Biochemist: The target is a DUF3846 domain-containing protein, and the binder is an antibody Fv.

Target sequence: MATLIKTDGSKLEIQPQNGLDFQLDELQKFVDGYIDIINLHNGDILVINDNGKDFYPVNHRATEIAHTNNAIFLFDYIAGDVVLCEDKEVQ

Starting design: VH: EVQLVESGAEVKKPGSSVKVSCKASGYTFNKYNIHWVRQAPGQGLEWMGGILPIYDATYYAQKFQGRVTITADESTSTAYMELSSLRSEDTAVYYCARSSSSDYHGMDVWGQGTTVTVSS VL: QSALTQPASVSGSLGQSVTISCTGTSSDVGYESYFSWYQQHPGKAPNLMIYETTRASGVSNRFSGSKSGNTASLTISGLQAEDEADYYCSSGNVKDPPVFGGGTKLTVL

Modelled complex:
Amino acid sequence: MATLIKTDGSKLEIQPQNGLDFQLDELQKFVDGYIDIINLHNGDILVINDNGKDFYPVNHRATEIAHTNNAIFLFDYIAGDVVLCEDKEVQ
Amino acid sequence: EVQLVESGAEVKKPGSSVKVSCKASGYTFNKYNIHWVRQAPGQGLEWMGGILPIYDATYYAQKFQGRVTITADESTSTAYMELSSLRSEDTAVYYCARSSSSDYHGMDVWGQGTTVTVSS
Amino acid sequence: QSALTQPASVSGSLGQSVTISCTGTSSDVGYESYFSWYQQHPGKAPNLMIYETTRASGVSNRFSGSKSGNTASLTISGLQAEDEADYYCSSGNVKDPPVFGGGTKLTVL
């Protein structure tokens, strides 16, 4: 079970169409673009738009999660909608 | 042209406060970090803290925690650093500097520095 | 948390090369440190020269940076009189805020 974290602070429970792992095209639709992956070092990842800062507002919830897990540079942030899932759900 | 312009020199008494401004121009203000770095006479550079306005986050060096307040006003593209309970050891040049939030790039643009003198 | 050690001074003759080192006392396990180098002439603000191994915009190719482990190095080739200045390294990572080294005074002989 994964979570779509939207820039307005809302969260949606989501799951892979195949019941196991998200396909690339699924993730690209959720984040509305090409993806990048941030490892949270706890078995979870954030799937982000790799150009999100150019097109979307800051994602406060995703940014907080990343900083709490020491996953991005201290003075960095995440923009756009984000998928929070286990690393096993993306292969 | 990207610029940071700081407020003028200050002479302060011990126990008072100083607030230095840093006006940015030539770039999208809220998407870059603003750092505050001071340099006492004949001494090295000392990082005090910083702010990322778009995320509304502030960070302080442990040495200054409780005495320094860093803020930003997006409508005027201006950052502020206020240092309270001034002592003679706070006599220094205070710089603001920006850094990119996209990748590590260091502090690529610096203000001209604000001299703060603390004397009785 | 790492402190940054630089030599207090270095010197070199016109046209020669010098290298200034910057060493962290230790690196946090699992966190890569990023380094940057600043030049400061008397009475002026610092100026970014190198971030990691990349020259900042407008910086002469006589300046180069390298990193090995927790040591960063700034190399200045073809020394010129205007290179005489103070040089500072800075380091940060995903967990720790920026810190500056103590600075190195470069004298051009």
């Amino acid at each position: 079970m994964a979570t779509l974290i939207k820039t307005d602070g809302s969260k949606l429970e989501i799951q892979p169409q195949n019941g196991l792992d998200f396909q690339l095209d699924e993730l690209q639709k959720f984040v509305d673009g090409y993806i990048d992956i941030i490892n949270l070092h706890n078995g979870d990842i954030l799937v982000i738009n790799d150009n999100g800062k150019d097109f979307y507002p800051v994602n406060h919830r995703a940014t907080e999660i990343a900083h709490t897990n020491n996953a991005i540079f201290l003075f960095d942030y995440i923009a756009g909608d984000v998928v929070l899932c286990e690393d096993k759900e993306v292969q | 042209e990207v610029q940071l312009v700081e407020s003028g020199a200050e002479v302060k008494k011990p126990g008072s406060s100083v607030k230095v401004s840093c006006k940015a121009s030539g770039y999208t203000f809220n998407k870059y970090n603003i750092h505050w770095v001071r340099q006492a006479p004949g001494q090295g550079l000392e990082w005090m803290g910083g702010i990322l306005p778009i995320y509304d986050a502030t960070y302080y060096a442990q040495k200054f925690q409780g005495r320094v307040t860093i803020t930003a006003d997006e409508s005027t593209s201006t950052a502020y650093m206020e240092l309270s309970s001034l002592r003679s050891e706070d006599t220094a040049v205070y710089y603001c500097a920006r850094s990119s939030s996209s990748d590590y790039h260091g502090m690529d643009v610096w203000g001209q520095g604000t001299t703060v003198t603390v004397s009785s | 948390q790492s402190a940054l050690t630089q030599p207090a001074s270095v010197s070199g003759s016109l046209g020669q090369s010098v290298t200034i080192s910057c060493t962290g006392t230790s690196s946090d396990v699992g966190y890569e440190s990023y380094f940057s180098w600043y030049q400061q002439h008397p009475g002026k603000a610092p100026n970014l020269m190198i971030y990691e191994t990349t020259r900042a915009s407008g910086v002469s190719n006589r300046f180069s940076g390298s990193k090995s482990g927790n040591t960063a190095s700034l190399t200045i080739s073809g020394l010129q009189a205007e290179d005489e200045a103070d040089y500072y390294c800075s380091s940060g990572n995903v967990k720790d805020p920026p810190v500056f080294g103590g600075g190195t005074k470069l004298t051009v002989l």

Where is the site?

Structural biologist: It spans the target loop from N70 to Y77, along with V58 and the helical residues K53, H60, T63 and H67. Numbering runs sequentially along each chain, not by an antibody scheme. All the structures and binding effects here are computed, not measured.

Biochemist: Each round edits the parent, the best design so far. What does VL Y31F do?

Structural biologist: The prediction stays about level, so the parent stands. In CDR-L1, tyrosine rests against target N70 and hydrogen-bonds to it. Phenylalanine keeps only the packing, which suggests the hydroxyl adds little.

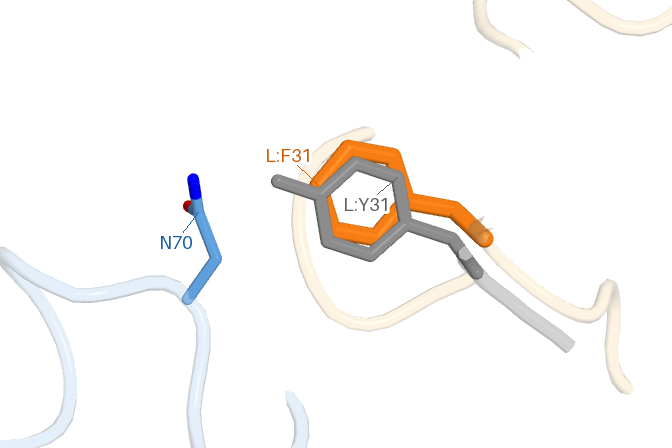
VL Y31F beside target N70, with the old side chain gray, the new one orange and target residues blue. Throughout, dashed lines are the polar contacts of just the one model drawn; the description keeps to bonds found in a majority of the models.

Biochemist: And VH D103R, in CDR-H3?

Structural biologist: It makes no real predicted difference and is not kept. Neither side chain holds a steady target contact, which may be why reversing the charge is tolerated. Elsewhere, VL P98 loses contact with target F75.

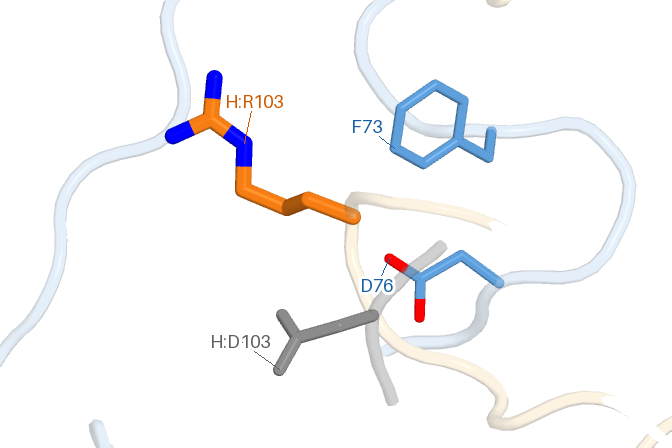
VH D103R with target F73 and D76.

Biochemist: What about VH Y55N, in CDR-H2?

Structural biologist: It comes out behind in the prediction and is dropped. Tyrosine lies against target H60, T63 and H67 and hydrogen-bonds to the E64 backbone. Small, polar asparagine only grazes that helix and loses the bond.

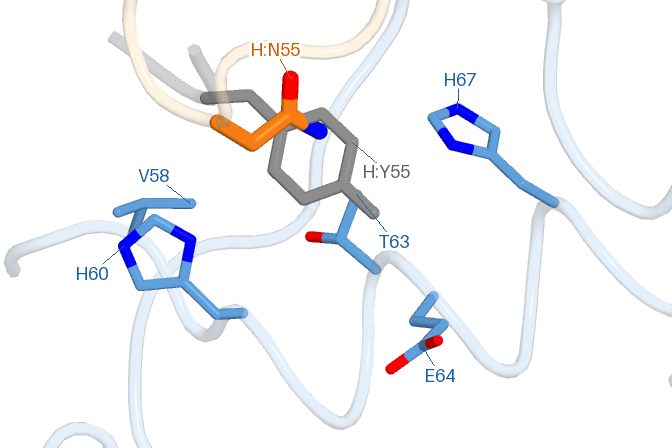
VH Y55N with target V58, H60, T63, E64 and H67.

Biochemist: Next door, VH I54M?

Structural biologist: The modelled interface deteriorates, so isoleucine stays. Methionine keeps the contact with target Y77 and adds V58, while VH L52 gains target F75. Those gains don't explain the result, though ordering a more flexible side chain may carry a cost.

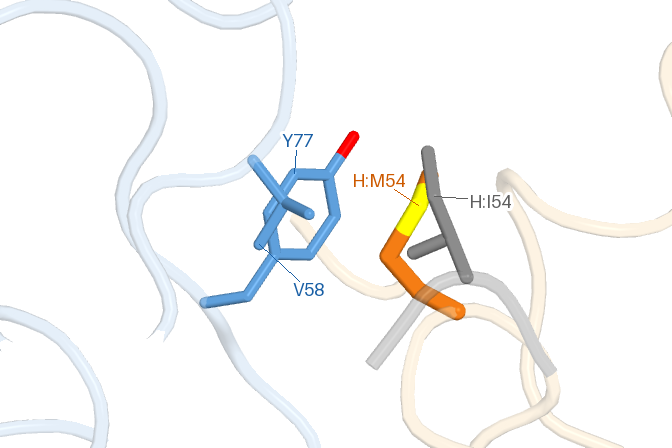
VH I54M with target V58 and Y77.

Biochemist: How does VH N33D fare, in CDR-H1?

Structural biologist: It is a poorer predicted binder and is set aside. Both residues touch target F75, but only asparagine hydrogen-bonds to its backbone. Aspartate has a similar shape with a charge and no side-chain donor, a likely reason for the loss.

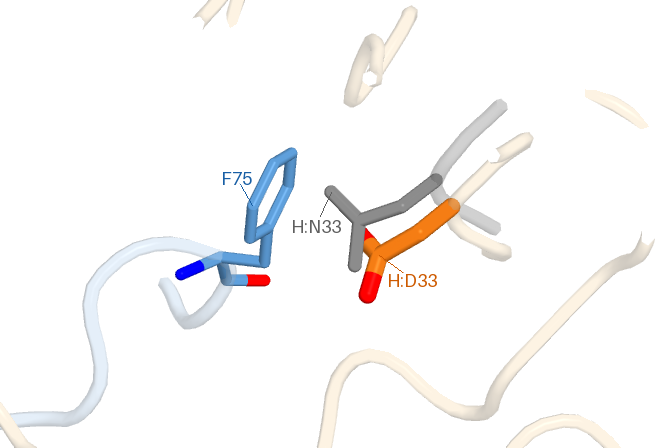
VH N33D with target F75.

Biochemist: And VH Y55L?

Structural biologist: It comes out ahead in the prediction and becomes the parent. Leucine gives up tyrosine's helix contacts and hydrogen bond and settles against target Y77. Since similarly sized asparagine falls behind, nonpolar character seems to matter more than simply being smaller.

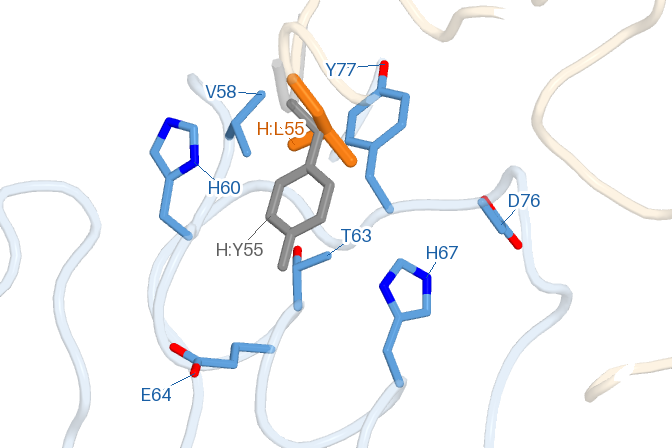
VH Y55L with target residues including H60, T63, E64, H67 and Y77.

Biochemist: What about VH P53I in CDR-H2 together with VH M107E in CDR-H3?

Structural biologist: The modelled interface improves, and both are carried forward. Neither position has a steady target contact before or after. VH L52 shifts from target Y77 to F75, VH L55 shifts from target Y77 to H60, and VH S102 loses a hydrogen bond to target K53. The effect may be indirect, through loop shape, and neither edit can be credited alone.

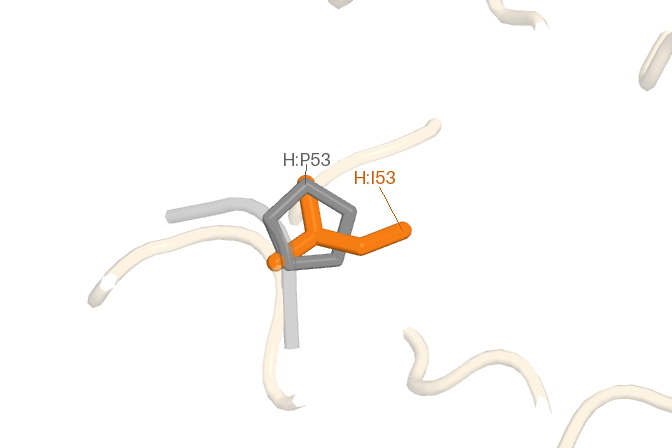
VH P53I, with no target residue near enough to draw.

Biochemist: In CDR-L3, VL K95F?

Structural biologist: That falls behind in the prediction, so lysine stays. Lysine brushes target N70 and L74, whereas phenylalanine sits against N70. The firmer contact doesn't account for the decline; perhaps the position is too exposed for an aromatic ring.

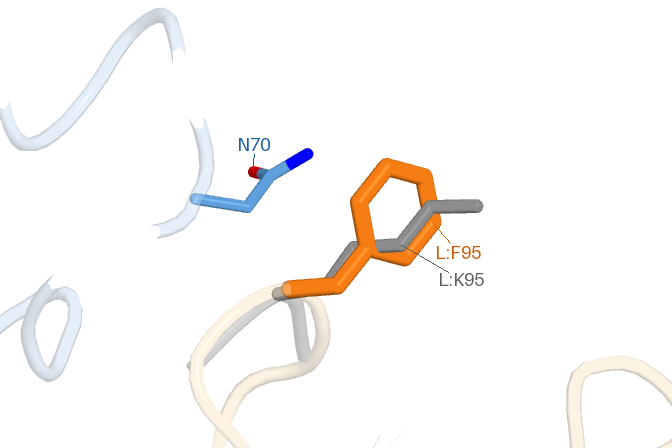
VL K95F with target N70.

Biochemist: What does VL Y31F do on this parent?

Structural biologist: Predicted binding is again about the same, and tyrosine stays. As before, the ring still meets target N70 and the hydrogen bond goes.

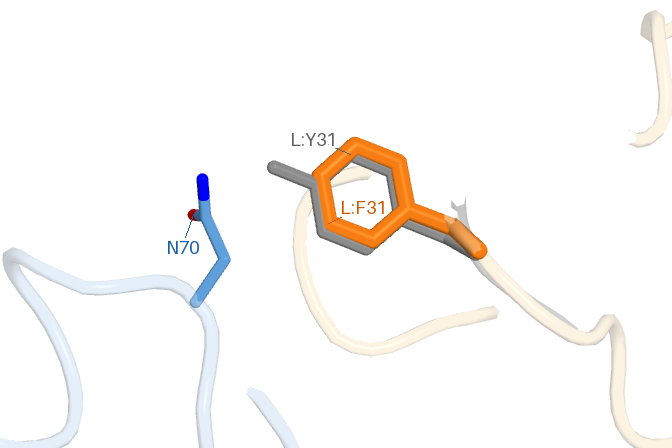
VL Y31F with target N70.

Biochemist: And VH D103E?

Structural biologist: The prediction hardly moves, so the parent is unchanged. A glancing contact with target F73 gives way to one with D76, and VL V94 comes off target F73. Either acid seems to sit at the fringe of the interface.

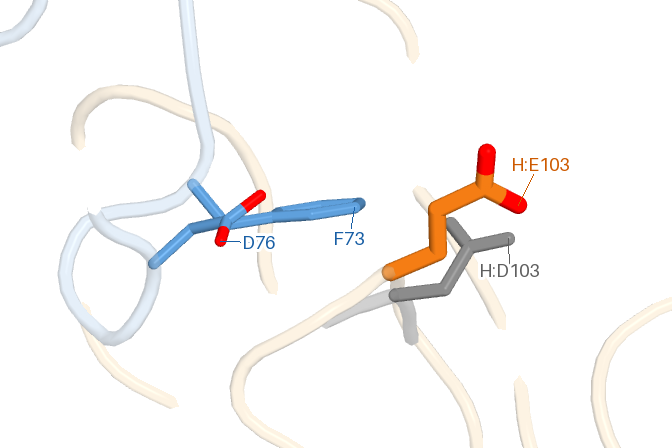
VH D103E with target F73 and D76.

Biochemist: What about VL Y31L?

Structural biologist: It comes out level in the prediction and is not adopted. Leucine loses both the packing and the hydrogen bond to target N70, so even the ring appears dispensable.

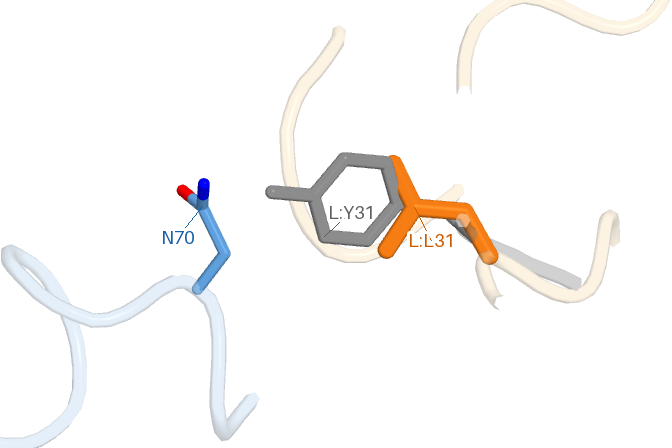
VL Y31L with target N70.

Biochemist: How do VH I54W and VH Y104N do together?

Structural biologist: The modelled interface deteriorates sharply, and both are discarded. Tryptophan touches target V58 and Y77, as isoleucine does in this parent. In CDR-H3, asparagine keeps tyrosine's contact with target F73, and elsewhere VL P98 gains target F75. The contacts leave the drop unexplained. Crowding by tryptophan and loss of tyrosine's broad surface are both plausible, but cannot be separated.

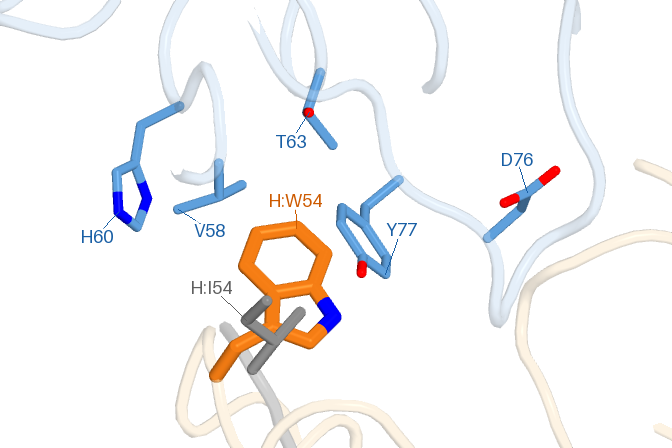
VH I54W with target V58, H60, T63, D76 and Y77.

Biochemist: And the reversal, VH L55Y?

Structural biologist: It roughly ties in the prediction, so leucine stays. Both touch target H60 and T63, and tyrosine regains H67 and the E64 backbone bond. VH L52, VL K95 and VL P98 pick up target Y77, N70 and F75 respectively, while VL Y34 and V94 lose target F73. These shifts may offset each other, and leucine's earlier advantage seems to depend on its surroundings.

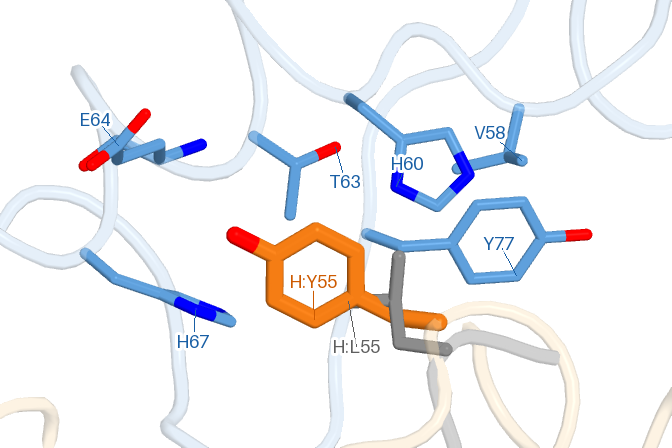
VH L55Y with target V58, H60, T63, E64, H67 and Y77.

Biochemist: What does VL G92L do, in CDR-L3?

Structural biologist: It gives a better predicted binder, which becomes the parent. Glycine has no steady target contact, but leucine reaches target F73, and VH L55 also gains target V58. Covering the F73 ring with a nonpolar side chain is the likely benefit.

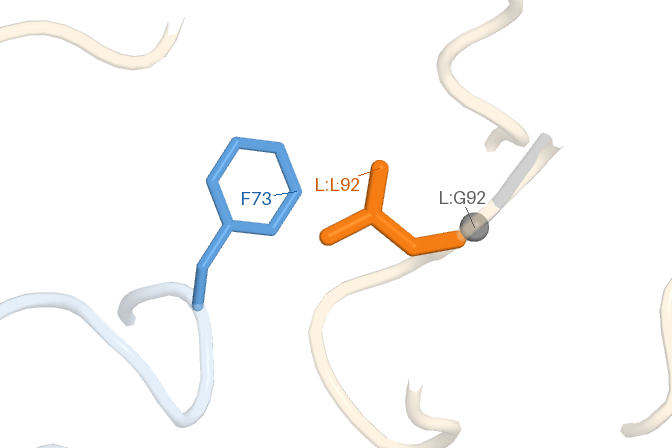
VL G92L with target F73.

Biochemist: In the same loop, VL N93G with VL K95F?

Structural biologist: The pair comes out far behind in the prediction and is dropped. Asparagine skims target F73, glycine skims F73 and L74, and phenylalanine again trades lysine's light contacts for packing against N70. K95F is unfavorable alone on an earlier parent, and glycine may add to that by loosening the loop, but its share is uncertain.

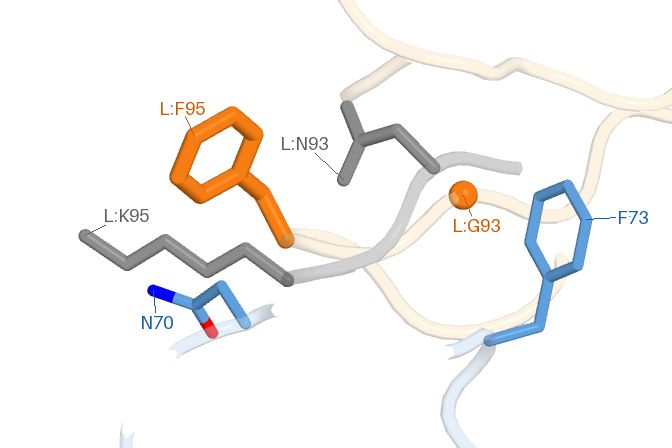
VL N93G and K95F with target N70 and F73.

Biochemist: What about VH H35I, in CDR-H1?

Structural biologist: The modelled interface deteriorates, so histidine remains. Its ring lies against target F75, which isoleucine scarcely reaches, and VL P97 loses target L74. The flat ring probably fits beside F75 better than a branched chain does.

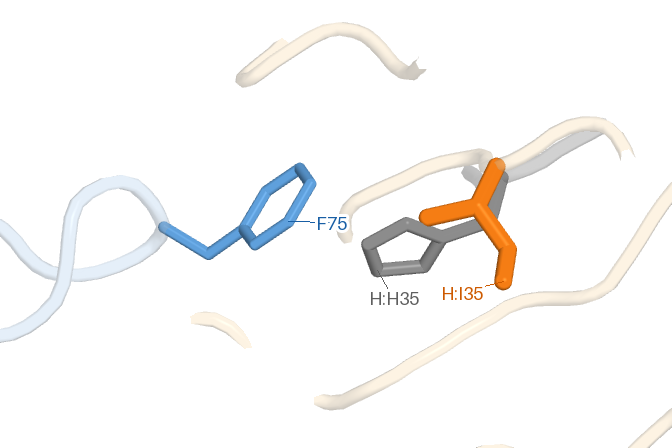
VH H35I with target F75.

Biochemist: And VH S102Q, in CDR-H3?

Structural biologist: Predicted binding is essentially unchanged, and serine stays. Glutamine keeps the main-chain hydrogen bond to target K53, leans on that residue, and adds bonds to its backbone and to target Y77. New polar bonds may only repay the cost of displacing water.

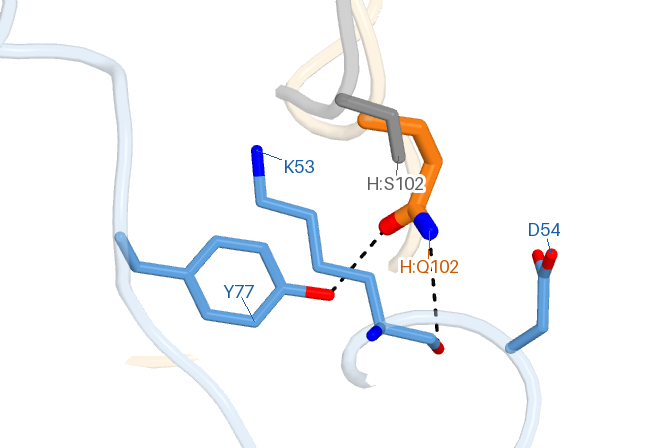
VH S102Q with target K53, D54 and Y77.

Biochemist: What happens with VH D103R plus VL P97S?

Structural biologist: The result is a poorer predicted binder, and neither is kept. VH 103 has no steady target contact either way. In CDR-L3, proline rests on target L74, whereas serine hardly meets it, and VH Y59 loses its bond to the L74 backbone. Suspicion falls on P97S, since D103R alone is neutral, though that is on a different parent.

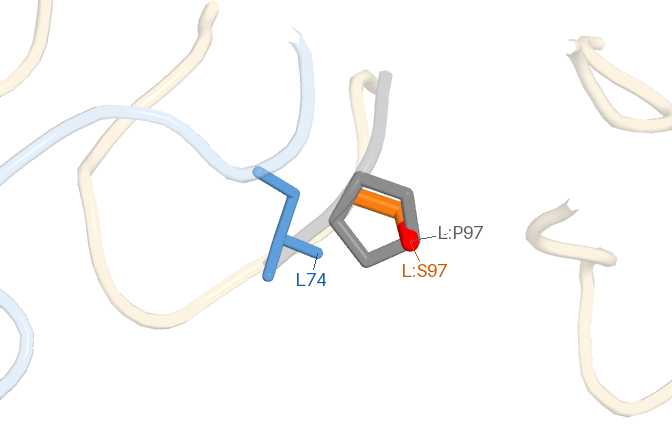
VL P97S with target L74.

Biochemist: Which design is best overall?

Structural biologist: The one carrying VH P53I, Y55L and M107E with VL G92L. It comes out far ahead of the start in the prediction, with a confidently modelled interface.

Final design: VH: EVQLVESGAEVKKPGSSVKVSCKASGYTFNKYNIHWVRQAPGQGLEWMGGILIILDATYYAQKFQGRVTITADESTSTAYMELSSLRSEDTAVYYCARSSSSDYHGEDVWGQGTTVTVSS VL: QSALTQPASVSGSLGQSVTISCTGTSSDVGYESYFSWYQQHPGKAPNLMIYETTRASGVSNRFSGSKSGNTASLTISGLQAEDEADYYCSSLNVKDPPVFGGGTKLTVL

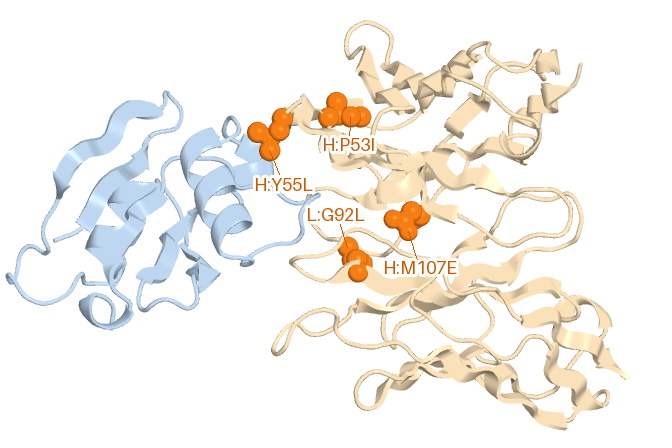
The final complex, with the target pale blue, the binder pale orange and side chains that differ from the start as orange spheres.

Biochemist: So what does this target want from a binder?

Structural biologist: The predictions favor close, largely nonpolar packing around target F73, L74, F75 and Y77. Target F73 takes a leucine at VL 92, alongside VL Y34 and V94. Target L74 is held by VL P97 and VH Y59. Target F75 sits among VH H35, W47 and L52, with histidine preferred to isoleucine at VH 35 and the amide of VH N33 bonding to its backbone. Beside target Y77, isoleucine is favored at VH 54, while VH 55 suits leucine or, in the later setting, tyrosine. VH I53 and E107 are favored as a pair, apparently indirectly.

The predictions argue against aspartate at VH 33, methionine at VH 54, asparagine at VH 55 and phenylalanine at VL 95, and against the paired edits containing VH I54W and Y104N, VL N93G or VL P97S. The substitutions at VL 31, VH 102 and VH 103 matter little alone, so an extra contact is not in itself a reason to expect tighter binding.